Student: The target is a class II aldolase/adducin family protein from Desulfurellales.

Target sequence: MIGEFRRIGNMMFLSGLVDASSGNMSFKAKDGVWITKTGKSLYNLRGKDIVKIGFERDVRWNAASSEVEIHINIYKLNKKSKAILHAHSISTIILSLKGYKTIEPIDYEGSLFLKSVDILDIPYNNWQTAKEIIPQYLKETQKQIVVAKGHGVFAYSDTLFGALQLISALENSSKIILGVEGD

Starting binder sequence: MYTREELAEMVRRGADRLLEMGERAGSPVERLMELIDMMDMVEYSNVDDLIEILEELAEIYQEIRRDMERDAQ

Here is the predicted structure of the unmutated complex.
Amino acid sequence: MIGEFRRIGNMMFLSGLVDASSGNMSFKAKDGVWITKTGKSLYNLRGKDIVKIGFERDVRWNAASSEVEIHINIYKLNKKSKAILHAHSISTIILSLKGYKTIEPIDYEGSLFLKSVDILDIPYNNWQTAKEIIPQYLKETQKQIVVAKGHGVFAYSDTLFGALQLISALENSSKIILGVEGD
Amino acid sequence: MYTREELAEMVRRGADRLLEMGERAGSPVERLMELIDMMDMVEYSNVDDLIEILEELAEIYQEIRRDMERDAQ
């Protein structure tokens, strides 16, 4: 478990999907969720940088990522979900701020792998509603990935690597869209 | 040299002893919760993970010793 968190966190950091203090990830176990602690870099994660929480809030949630409620509600509403990643994908965020409602990849692999990815407009000053809006959107659409306008991306899969594949593919497709549009 | 089961038992016993020491030393709640988490990690841990947990337990032991020294002042 620890080795997989570290490997995926390193991939996210070294590829620029997160900065020193951004991003989070979690893994669902039988009786709870392992989630990265608040304020921890995703680079070189250790066992003490991860906390186990239950599905009902208690004191252990205080150590967890500030977005812990989004993670838990995704797991509650999407039984297939086993792993969740949150990234601050720069090119994807830029597209979300340019007025797009949906990102439709124009590159070959992104078009096959992702089809389309929706952008949710959740006001910055009301971000606490994300814990209801994002999980409900994923349940209703049965999609595994969604963009929060100006914030970043949430993706779930059966593995941490599966969620990373979705986020990485989206960022690559977003870079290509920006490159084509800017020239 | 050690089997996975032997390493798992070392983690469980080591974390449990450190939890008892930390409680007596008045260690911060976060440190005590880390020890509980490390015991729970065992069932999701391969040999390499368990060796890493043992290394982290050694670090936590030193932190608890510092807590004991502060309480003795």

Tutor: All structures and binding effects here are computed predictions, with no experimental measurements behind them.

Student: Does D40E disrupt the binder's association with the target?

Tutor: Yes, association is predicted to be severely disrupted. The binder's D40, in helix 2, rests against target W34, and with glutamate there is no reliable pose. The charge is the same, so the longer side chain may fit poorly beside the ring. The starting design remains the incumbent.

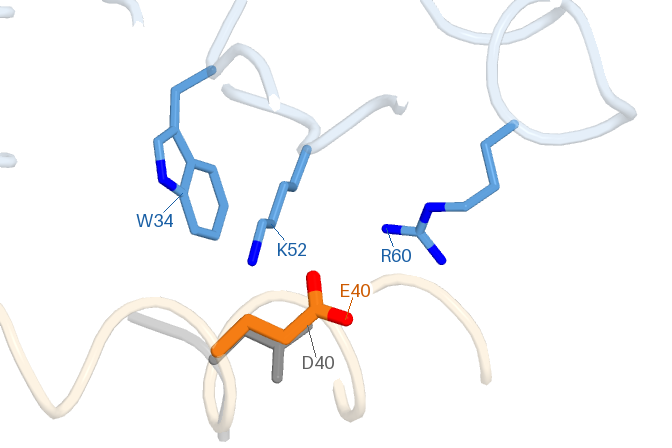
D40E is overlaid on the incumbent's pose, with the old side chain gray, the new one orange, and target W34, K52 and R60 blue. The close-ups each come from a single predicted structure, whose polar contacts are dashed; a bond that most other predictions lack is treated as absent in the text.

Student: What's Y44A+I51D likely to do to binding?

Tutor: Likely diminish it greatly, and the predicted placement becomes uncertain. Binder Y44, in helix 2, lies against target M1, A29 and W34, with a backbone hydrogen bond to M1. Binder I51, in helix 3, has no stable target contact. Losing the ring could cost packing, while aspartate could unsettle the binder's fold. Neither mutation is kept.

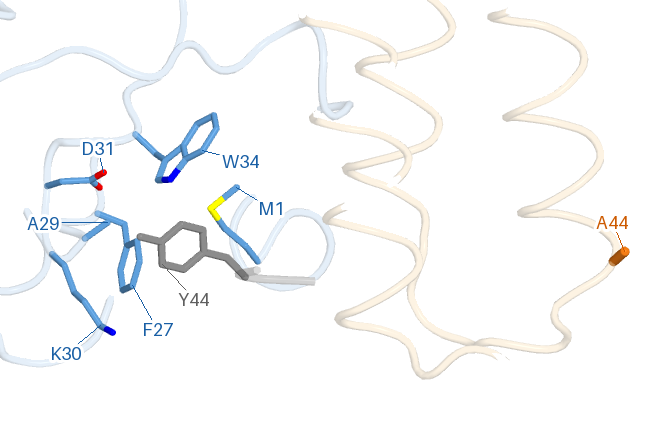
Y44A is overlaid on the incumbent's pose near target M1, A29 and W34.

Student: Is binding increased, decreased or unchanged by M38L?

Tutor: Increased, by prediction. In helix 2, the binder's methionine only grazes target K48, whereas leucine settles against target G47. Glycine leaves its backbone accessible, and a compact hydrophobic side chain may cover it better. This variant becomes the incumbent.

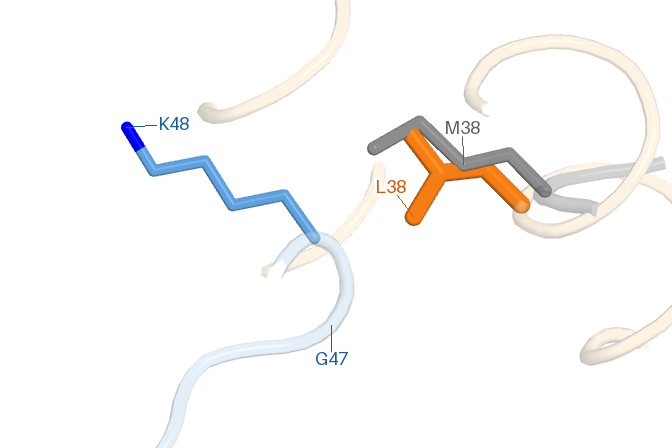
M38L is shown with target G47 and K48.

Student: Does M33S+Y44A disrupt association?

Tutor: Yes, the predicted disruption is large, leaving no dependable pose. Binder M33, in helix 2, leans on target R60, while binder Y44 covers target M1, F27, A29 and W34. Both replacements are much smaller and probably sacrifice packing, though their shares can't be separated. The incumbent stays.

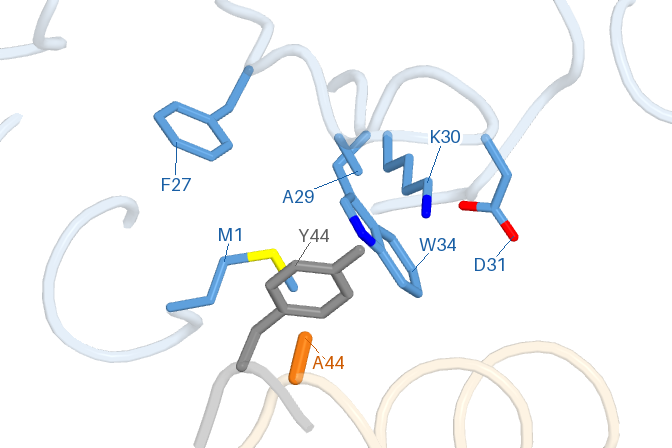
Y44A is shown with target M1, F27, A29 and W34.

Student: What's E34I likely to do to binding?

Tutor: Likely diminish it sharply, the prediction says. Binder E34, in helix 2, forms a salt bridge with target K37, and the isoleucine variant can't be placed reliably. Isoleucine offers the lysine neither a charge nor a hydrogen bond, which may make it a poor neighbour. It isn't carried forward.

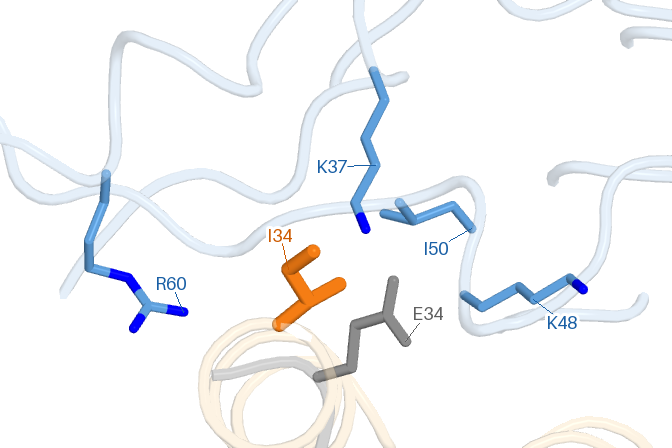
E34I is overlaid on the incumbent's pose near target K37 and K48.

Student: How would you classify the effect of M41A+Y44V on binding?

Tutor: Greatly decreased in the prediction, with no trustworthy pose. Binder M41, in helix 2, nestles among target M1, I2, W34 and G47, next to the surface that binder Y44 covers. Alanine and valine are hydrophobic too, but probably too short to span this patch. The incumbent holds.

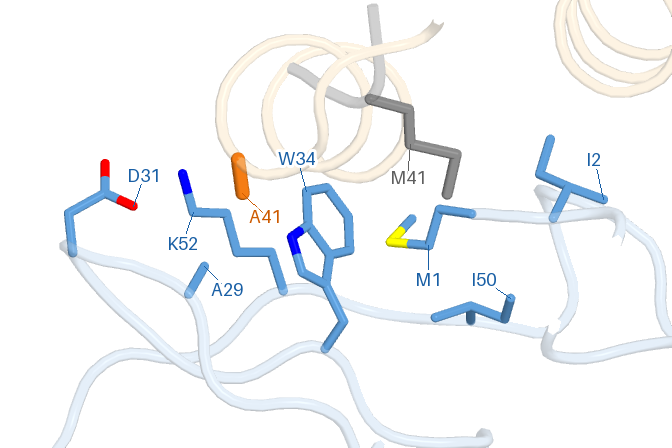
M41A is overlaid on the incumbent's pose near target M1, I2 and W34.

Student: Does E34S disrupt association?

Tutor: No, predicted association is essentially unaffected. The salt bridge to target K37 gives way to a glancing contact from serine. That suggests the bridge is dispensable, and that isoleucine's trouble comes from its nonpolar bulk. With no clear gain, the incumbent keeps E34.

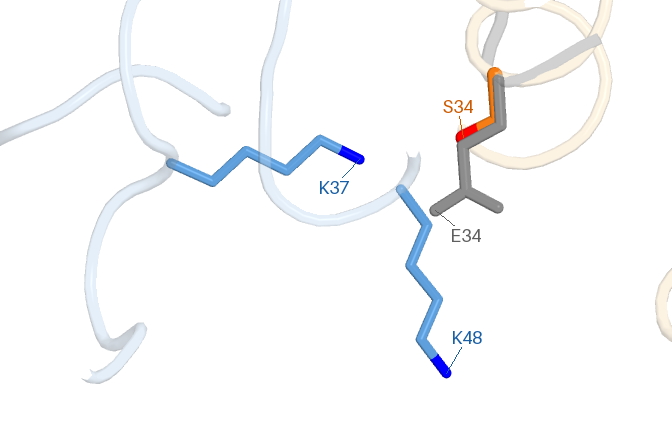
E34S is shown with target K37 and K48.

Student: What's M41S likely to do to binding?

Tutor: Likely diminish it drastically, with no convincing complex predicted. A small polar serine presumably can't replace methionine's packing against target M1, I2, W34 and G47. Because this mutation comes alone, it points directly to binder M41 as an anchor. The methionine stays.

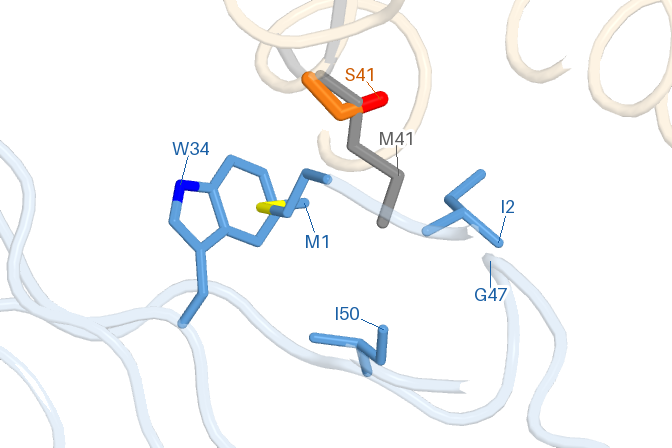
M41S is overlaid on the incumbent's pose near target M1, I2, W34 and G47.

Student: Classify binding after D40A+Y44R: increased, decreased or unchanged?

Tutor: Decreased, by a wide predicted margin, and the pose is unresolved. Binder D40 and Y44 both touch target W34 in the incumbent. Alanine trims one side chain, and arginine brings charge to the largely nonpolar patch of target M1, F27, A29 and W34. Either could be responsible, and neither is kept.

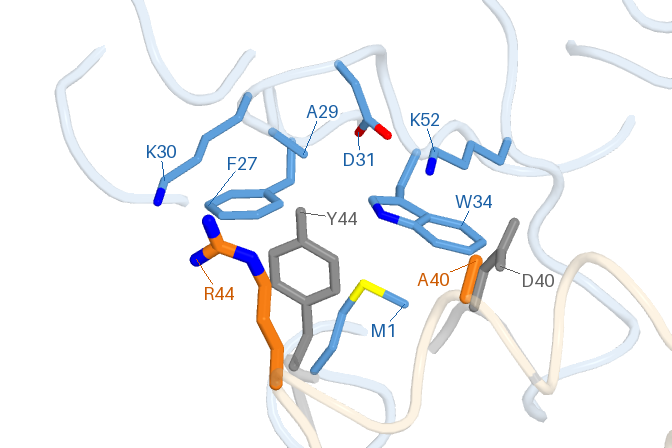
D40A+Y44R is overlaid on the incumbent's pose near target M1, F27, W34 and K52.

Student: Does D37L disrupt association?

Tutor: Yes, heavily, as modelled. Binder D37, in helix 2, sits against target W34 and forms a salt bridge with target R60. Leucine contacts target W34, I50, V51 and K52, but the bridge goes and the binder shifts. Binder E34 loses target K37, and binder L38 and M41 both leave target G47. Extra local packing apparently can't repay those losses, so the incumbent stands.

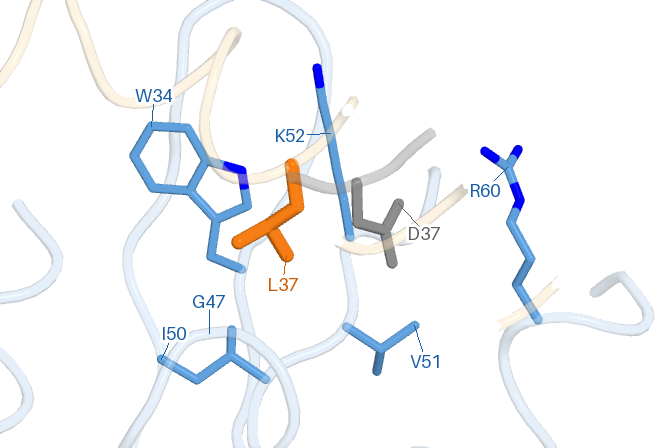
D37L is shown with target W34, I50, V51, K52 and R60.

Student: What's E34I+E52D likely to do to binding?

Tutor: Likely diminish it greatly, and no firm pose is predicted. In the incumbent, E34 pairs with target K37, and E52, in helix 3, pairs with target R6. The shorter aspartate might reach that arginine less easily, but E34I alone is already very damaging, so this says little about E52D. Both are dropped.

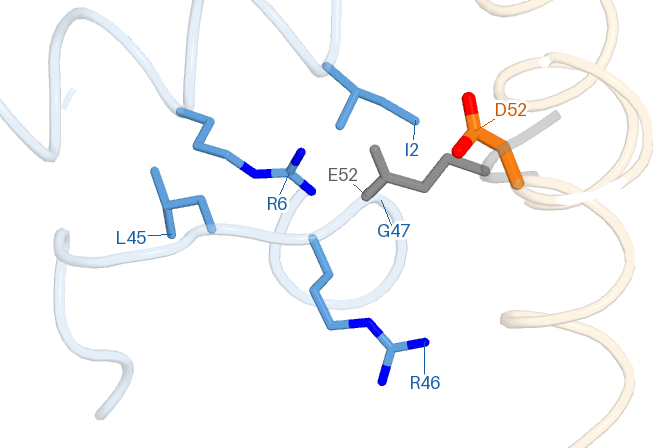
E52D is overlaid on the incumbent's pose near target I2, R6 and R46.

Student: How would you classify the effect of D40T+E56Q?

Tutor: Predicted binding is strongly decreased, without a credible pose. Binder E56, in helix 3, lies along target R46 and G47 and hydrogen-bonds to the backbone of target G47 and K48. Neutral glutamine may hold that backbone less well, and branched threonine may fit target W34 worse than aspartate does. Which matters more is unclear, and the incumbent remains.

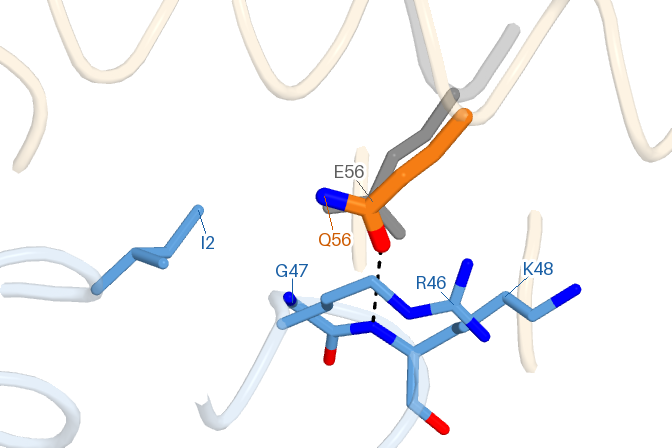
E56Q is shown with target R46, G47 and K48.

Student: Does E34T+D71G disrupt association?

Tutor: No, association is predicted to be promoted. Binder T34 trades the salt bridge with target K37 for a hydrogen bond and adds packing against target K48. Binder E59 also gains a salt bridge to that K48. Threonine has serine's hydroxyl plus a methyl group, so it may add packing while keeping the polarity isoleucine lacks. Binder position 71, in helix 3, has no lasting target contact before or after. E34T is thus the more plausible contributor, though it isn't isolated. Both mutations join the incumbent.

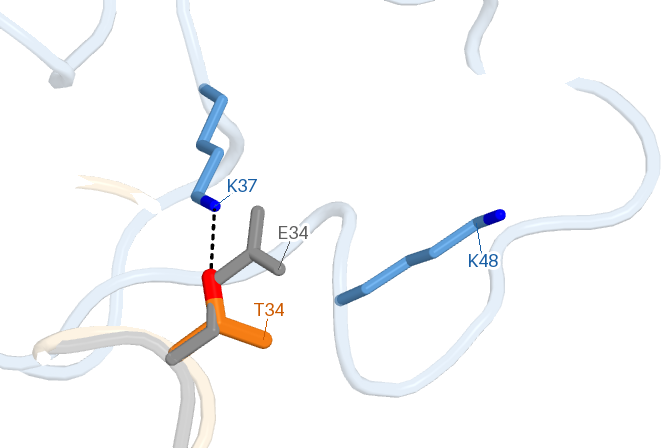
E34T is shown with target K37 and K48.

Student: What's R24E+M39R likely to do to binding?

Tutor: Likely enhance it, according to the prediction. Neither binder position 24 in helix 1 nor 39 in helix 2 contacts the target consistently, before or after, and the bridge from binder E59 to target K48 disappears. The contacts don't explain the gain. This variant becomes the incumbent.

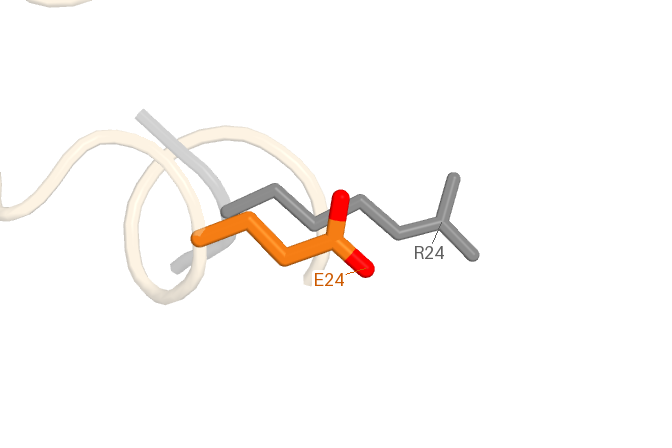
R24E is shown with no target residue near enough to draw.

Student: Is binding increased, decreased or unchanged by E52Q+E59W?

Tutor: Decreased, as computed. In helix 3, binder E52 and E59 form salt bridges with target R6 and R46, respectively. Glutamine merely brushes target I2, R6 and R46, and tryptophan finds no steady partner. These arginines seem to prefer acidic neighbours, though the cost of each mutation is unknown. Neither is kept.

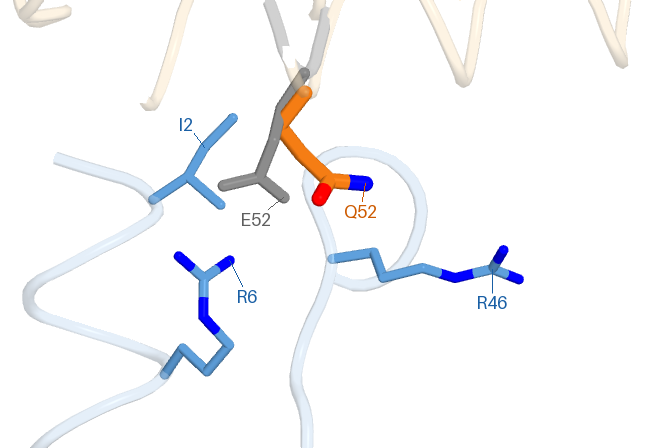
E52Q is shown with target I2, R6 and R46.

Student: Which design ranks best overall?

Tutor: The one carrying R24E+E34T+M38L+M39R+D71G. Its interface is confidently modelled, and its predicted binding is far better than the start's.

Final binder sequence: MYTREELAEMVRRGADRLLEMGEEAGSPVERLMTLIDLRDMVEYSNVDDLIEILEELAEIYQEIRRDMERGAQ

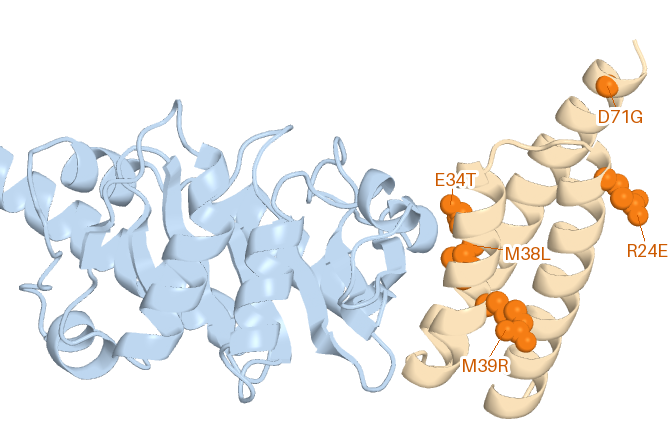
The final complex shows the target in pale blue and the binder in pale orange, with side chains that differ from the start as orange spheres.

Student: What does this target want from a binder?

Tutor: The predictions favor hydrophobic packing from helix 2, surrounded by polar contacts. Binder M41 covers target M1, I2 and W34, and binder L38 covers target G47. Binder Y44 extends that packing and, in the best design, hydrogen-bonds to target D31. Every variant lacking this tyrosine fares badly, although none changes it alone.

Nearby, they favor aspartate at binder positions 37 and 40, flanking target W34 and pairing with target R60 and K52, respectively. Binder position 34 suits a polar side chain facing target K37, with threonine in the best design. With less direct support, they favor keeping binder M33 against target R60, along with the helix 3 acids: E52 for target R6, E56 for the backbone of target G47 and K48, and E59 for target R46. Binder D49 and I53 contact the target's N-terminal residues but are never varied.

They disfavor a small polar residue at binder position 41, a longer acid at 40, and bulky nonpolar replacements at 34 or 37, even when these bring new local contacts.